An arginine on a target loop is the most distinctive residue of this site, a positive charge on a surface otherwise made largely of small, hydrophobic and acidic side chains. The target is an SCP2 domain-containing protein from Rhodospirillales, and the binder is an antibody Fv. All structures and binding effects here are computed, not measured.

Target sequence: MAIEIRRLIVNEDELKQICTDYIASGDAQAPKGAVMSLKIEKDSPFKVSVHIQTSEGQQIPFQMDENQLVTALIGYCALKMIPVSRNAKKTVKKTDKGMIAFDMVLQSTI

Starting Fv: VH: EVQLVESGGDLVKPGGSLKLSCAASGFTIDVVFMSWVRQTPDKRLEWVATIARYSSTAYYPDSVKGRFTISRDNAKNTLYLQMSSLKSEDSAMYYCARNAFWDPRYYDYWGQGTLVTVSA VL: DIVMTQSPSSLTVTAGEKVTMSCTSSQSLYLSGYGDNFLTWYQQKPGQPPKVLIYWASTRFSGVPDRFTGSGSGTDFTLTISSVQAEDLAVYYCQNNPGYPTTFGGGTKLELK

Here is the predicted structure of the unmutated complex.
Amino acid sequence: MAIEIRRLIVNEDELKQICTDYIASGDAQAPKGAVMSLKIEKDSPFKVSVHIQTSEGQQIPFQMDENQLVTALIGYCALKMIPVSRNAKKTVKKTDKGMIAFDMVLQSTI
Amino acid sequence: EVQLVESGGDLVKPGGSLKLSCAASGFTIDVVFMSWVRQTPDKRLEWVATIARYSSTAYYPDSVKGRFTISRDNAKNTLYLQMSSLKSEDSAMYYCARNAFWDPRYYDYWGQGTLVTVSA
Amino acid sequence: DIVMTQSPSSLTVTAGEKVTMSCTSSQSLYLSGYGDNFLTWYQQKPGQPPKVLIYWASTRFSGVPDRFTGSGSGTDFTLTISSVQAEDLAVYYCQNNPGYPTTFGGGTKLELK
């Protein structure tokens, strides 16, 4: 049984931009604005809180679960022309160095 | 709520020029690929132009390359199609279409269309 | 350019019947780097713009009823409606998009008796 693993590692500044783009797409159903701060709340279940600065100057908290983060990261892959298989199991993890890993695991079945 | 509203369709003579606009709301136009797709009187759909996210990089079929230019104004959240050297075969309903954020290979939102008629 | 051929050009059916329509491409739409087929189905009801129905040959877009099923691989693709309803009266288009240029099929018009 063959297993293919692809891992993307992003730093915090990259993840802020990735989340900002997802929010700007309208798919997040979040207040519009730029992500100014980001904190990893939990590893299990994976959860991130962000503060969004609106054009009116308000700072609004918004939480993103693993599914939303995966969607945002797939949007980044689309931007970077990185192939993403629909059948791959997708997870987000914190690394030992405090960075974010996006794992795509594809298991061959017969 | 994502909405796309086209405008600028008109009756023009062959060889003429026209600029179409598409006002976007509910998302920031720069963060997705954006496209124009036209529907000719015989109801065929034809891709016309795509502009890449965060870029002026654009793609066109041979039928319009050199005559049409896709662009956007991020301050106005508006997509444009500048058409020149218009021909009768360019007569169509022109749709503004958004490529999906997470997969730009399909269009998840379309506007109502704006009609372009090229006739002597 | 990849040529997309849809058949039949029109169908007339009774409500509740099963409908099958086909779309064939002049080149394979399977991209090995992605492990998938880049074929999209759109539905266009009278007086409306097209709406996405199915992408990647077989994945239903959000909110699409499960009576719509996309299938096929490579060059041969099928859209099936298991029990046609009045609101399904439309023209159905397939589109290839493994990259640019992208092209559409000629459409299949679905009508009720």

HC and LC mark the binder's heavy and light chains, each numbered sequentially, and residues without a chain label belong to the target. In the starting model, LC D36, LC W56, LC S58 and LC T59 surround that arginine, R86. The heavy chain covers the helical residues around D21, S25, G75 and L79. Each mutant is built on the best design so far, the current lead.

The first mutant is LC N97→S, at a CDR-L3 asparagine with no steady target contact. Its predicted affinity, set against the starting design, comes out about even. The serine makes no lasting contact either, which probably explains the indifference, although HC T28 stops packing against A24. The edit is not kept.

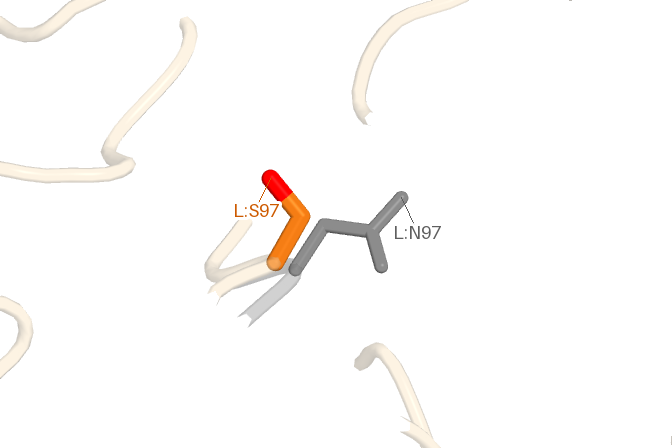
LC N97→S, with the old side chain gray and the new one orange; target residues, blue in the close-ups, are too distant to appear here. Each close-up shows one of several predicted models, with close polar atoms joined by dashes; some don't hold up in repeat predictions, and the text doesn't count them.

LC G33→A adds a methyl group to a CDR-L1 glycine that only grazes P83. The modelled interface is plausibly more stable, and this becomes the current lead. The alanine now rests against the proline, so the likely benefit is a small nonpolar contact, perhaps helped by a less flexible loop.

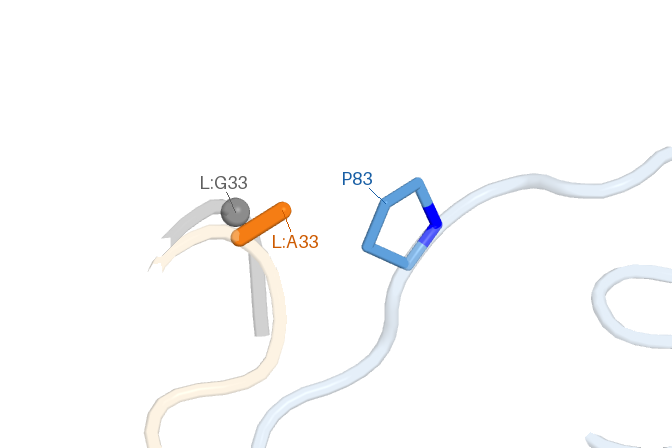
LC G33→A beside target P83.

Next is HC T28→N/LC G35→L. The CDR-H1 threonine lies against A24 and shares a backbone hydrogen bond with it, while the CDR-L1 glycine has no steady contact. Compared with the current lead, this mutant shows a gain in predicted affinity, and both edits carry forward. The asparagine preserves the A24 contacts, and the leucine lightly brushes S85 and L106. That extra coverage may help, but neither edit is tested alone.

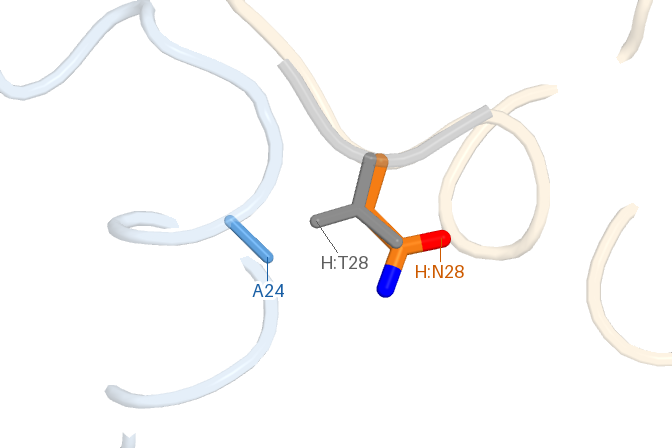
HC T28→N beside target A24.

HC P104→Q/LC D36→F replaces a CDR-H3 proline that skims A78 and the CDR-L1 aspartate that forms a salt bridge with R86. Against the current lead, the pair is predicted to make a far poorer binder and is dropped. No reliable bound arrangement emerges, so there are no new contacts to read. Phenylalanine cannot supply a salt bridge, and removing proline may loosen CDR-H3; either could be responsible.

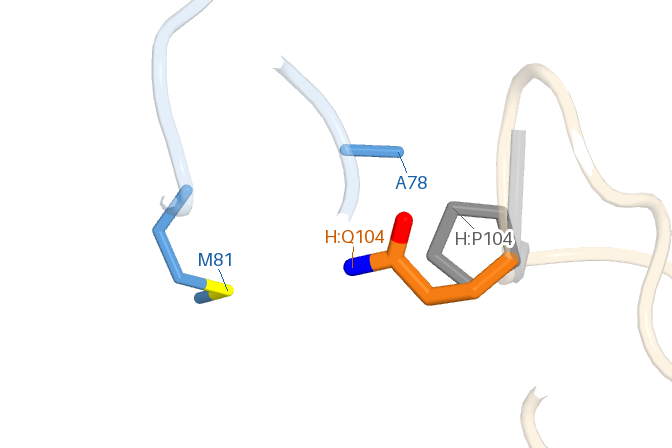
HC P104→Q laid onto the earlier design's pose, with target A78 and M81.

In HC N28→D/HC R53→L, the outgoing asparagine contacts A24. The CDR-H2 arginine pairs with D21, hydrogen bonds to the G75 backbone and leans on L79. Assessed computationally, the mutant badly underperforms the current lead, which stays. Its placement on the target is too uncertain to interpret. Leucine offers no side-chain hydrogen bonds, and the aspartate adds negative charge near an already acidic stretch, but these are only candidate explanations.

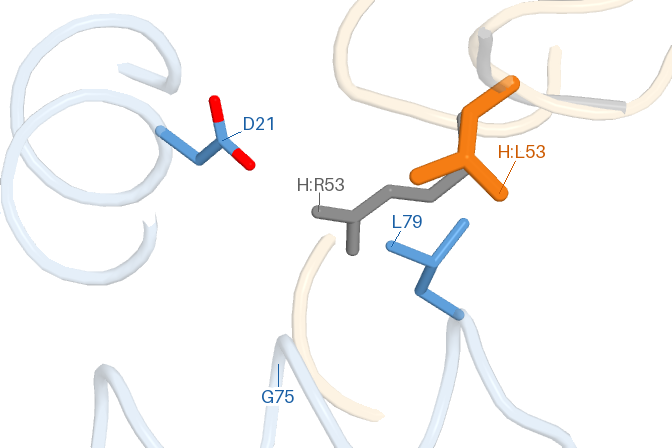
HC R53→L with target D21, G75 and L79.

HC G26→L/HC F27→L/HC F33→L puts three leucines into CDR-H1. Beforehand, the glycine just reaches target S25 and G26, HC F27 sits against S25, and HC F33 has no steady contact. The computed affinity comes out far behind the current lead's, and the set is discarded. HC L26 grazes A24, S25, G26 and K32, HC L27 still meets S25, and HC L33 stays unengaged. LC L35 even settles against L106. These contacts don't explain the loss, though replacing glycine could strain the loop.

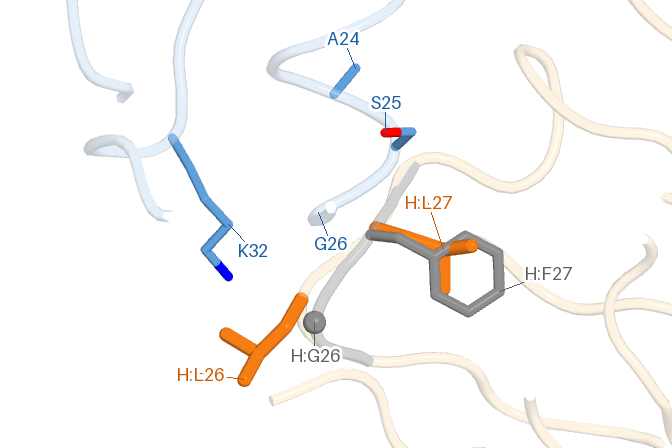
HC G26→L/HC F27→L with target A24, S25, G26 and K32.

HC V31→K changes a CDR-H1 valine nestled against A24 and S25. The predicted interface is plausibly much less stable, so the valine stays. The model cannot place this mutant with confidence. As a single edit, it does pin the effect on one position: a long, charged side chain probably fits poorly so close to the helix, even with acidic D21 nearby.

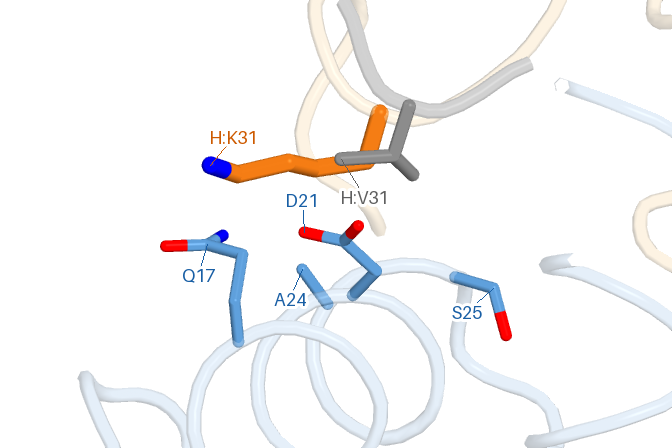
HC V31→K with target Q17, D21, A24 and S25.

LC S58→D alters a CDR-L2 serine that hydrogen bonds to R86. Compared with the current lead, the mutant shows essentially no change in predicted affinity and is not adopted. The aspartate forms a salt bridge with R86, and LC L35 gains packing against L106. Since R86 already pairs with LC D36, another charge may do little more than repay the cost of shedding its water.

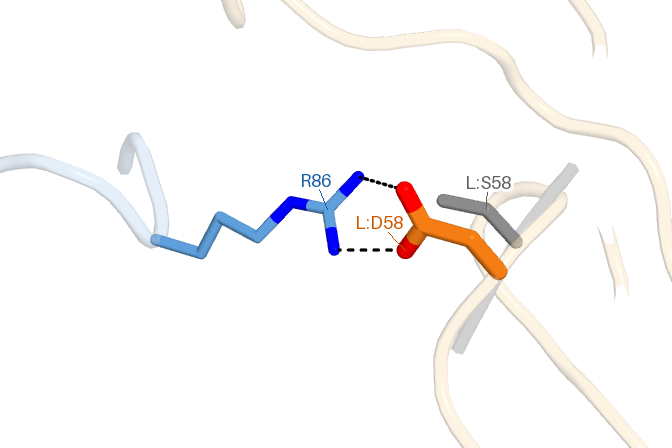
LC S58→D beside target R86.

HC D30→I/HC F33→H/HC Y106→F changes two CDR-H1 residues and one in CDR-H3, none in steady contact with the target. Against the current lead, the combination is predicted to make a better binder, and all three edits carry forward. The new residues make no steady contact either, but HC V31 now also packs against D21. An indirect adjustment of the loops seems likely, with no way to credit any one edit.

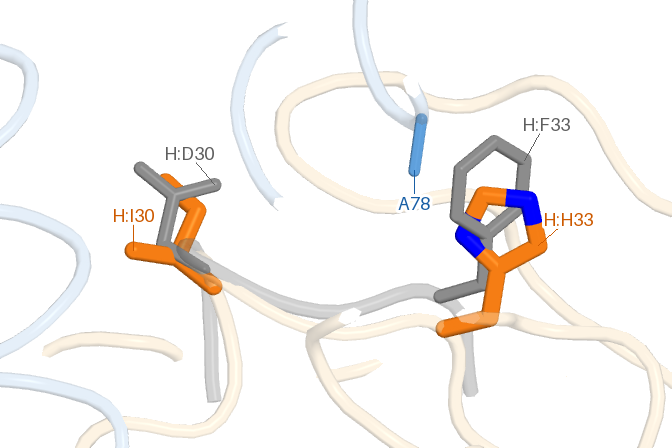
HC D30→I/HC F33→H with target A78.

HC N28→I/LC D36→S replaces the asparagine whose backbone bonds to A24 and the aspartate paired with R86. In the prediction, this mutant underperforms the current lead by a wide margin and is set aside. The isoleucine keeps the backbone bond and packs against A24, whereas the serine scarcely reaches R86. LC L35 gains packing with S85, but LC W56 loses a backbone hydrogen bond to R86 and HC V31 no longer presses on D21. The missing salt bridge is the natural suspect, although it is not isolated.

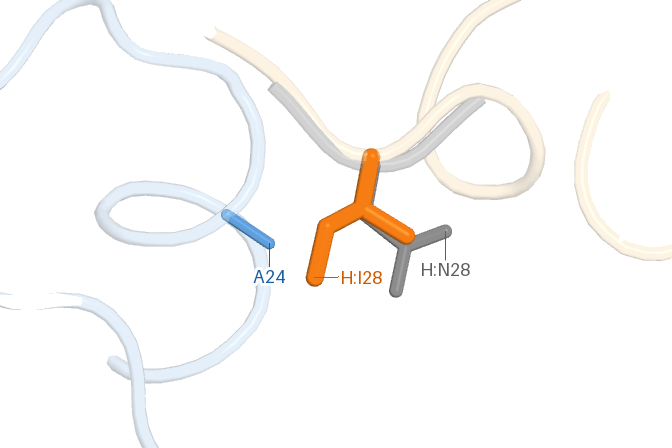
HC N28→I beside target A24.

HC W102→I/LC S58→D swaps a CDR-H3 tryptophan lying against I74 and revisits the serine that hydrogen bonds to R86. Its expected affinity comes out ahead of the current lead's, so both edits are kept. The isoleucine retains the I74 contact, and the aspartate again bridges to R86. Because the LC edit alone was about neutral, a better fit of the smaller hydrophobe is a reasonable guess. The lead has changed since that comparison, however, and the edits may cooperate.

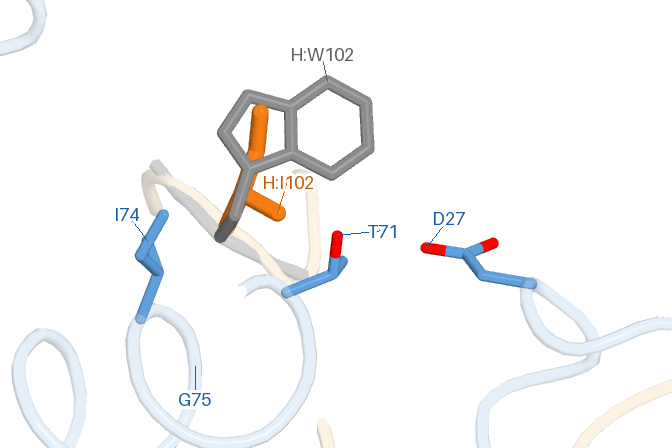
HC W102→I with target D27, T71, I74 and G75.

HC Y54→R/HC F101→I exchanges two aromatics. The CDR-H2 tyrosine hydrogen bonds to D21 and packs against it, while the CDR-H3 phenylalanine sits among D21, Y22, S25 and G75. The modelled interface is plausibly far less stable, and neither edit is retained. The arginine makes a salt bridge with D21, but the isoleucine only skims the ring's former partners, along with D27 and A78. Lost aromatic packing probably outweighs the new charge pair.

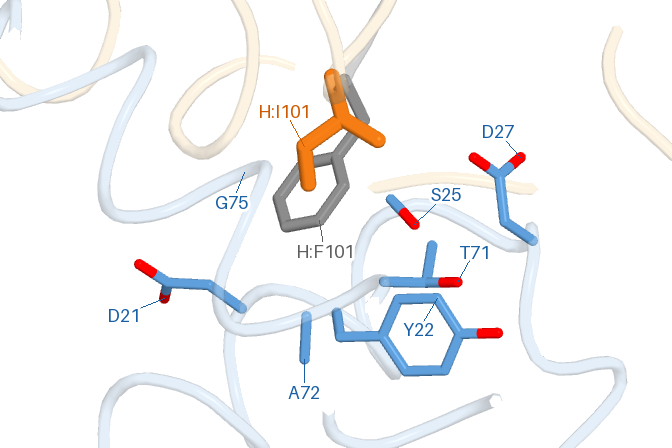
HC F101→I with target D21, Y22, S25, D27, T71, A72 and G75.

LC Y34→F/LC D36→Y edits the CDR-L1 tyrosine resting on P83 and the aspartate bridging to R86. Compared with the current lead, the mutant shows a large loss of predicted affinity and is dropped. The phenylalanine still covers P83. The new tyrosine lies against R86 without pairing its charge, and the LC W56 backbone hydrogen bond to R86 disappears. Every mutant lacking LC D36 fares much worse, which suggests that its carboxylate matters, though each also carries a second edit.

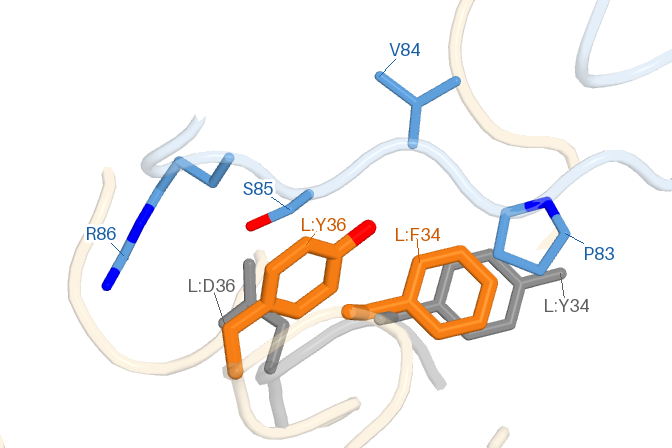
LC Y34→F/LC D36→Y with target P83, V84, S85 and R86.

HC F27→S/HC R53→H replaces the phenylalanine against S25 and the arginine that engages D21, G75 and L79. Against the current lead, these edits are predicted to leave binding about unchanged, so the lead stands. The serine hydrogen bonds to the S25 backbone, while the histidine packs against L79 and bonds to its backbone. The new polar contacts may offset those lost, so a salt bridge from this position to D21 appears dispensable.

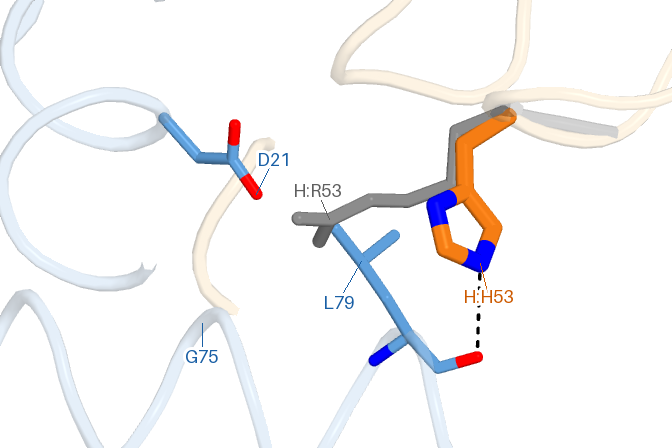
HC R53→H with target D21, G75 and L79.

The best design overall carries HC T28→N/D30→I/F33→H/W102→I/Y106→F and LC G33→A/G35→L/S58→D. It is predicted to bind far better than the start, with a confidently modelled interface.

Final Fv: VH: EVQLVESGGDLVKPGGSLKLSCAASGFNIIVVHMSWVRQTPDKRLEWVATIARYSSTAYYPDSVKGRFTISRDNAKNTLYLQMSSLKSEDSAMYYCARNAFIDPRFYDYWGQGTLVTVSA VL: DIVMTQSPSSLTVTAGEKVTMSCTSSQSLYLSAYLDNFLTWYQQKPGQPPKVLIYWADTRFSGVPDRFTGSGSGTDFTLTISSVQAEDLAVYYCQNNPGYPTTFGGGTKLELK

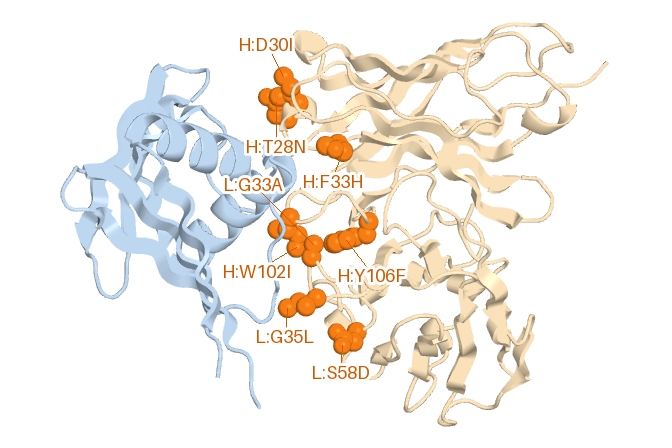
The final complex, with the target pale blue, the binder pale orange and side chains that differ from the start as orange spheres.

Around R86, the predictions favor an aspartate at LC 36, supported by LC W56 and LC T59, with either serine or aspartate at LC 58. Nearby they favor nonpolar cover: alanine at LC 33 beside the LC Y34 ring on P83, and possibly leucine at LC 35 toward L106.

On the helical face, the favored design has a compact valine at HC 31, aromatics at HC 54 and HC 101, and a hydrophobe at HC 102 that need be no larger than isoleucine. HC R98 pairs with D27, though it is never varied, and HC 53 seems to suit a side chain that can both hydrogen bond and pack against L79. The predictions argue against lysine at HC 31 and, from combined edits only, against replacing LC D36, removing both of those aromatics or filling CDR-H1 with leucines. An extra salt bridge is not by itself enough to improve predicted binding here.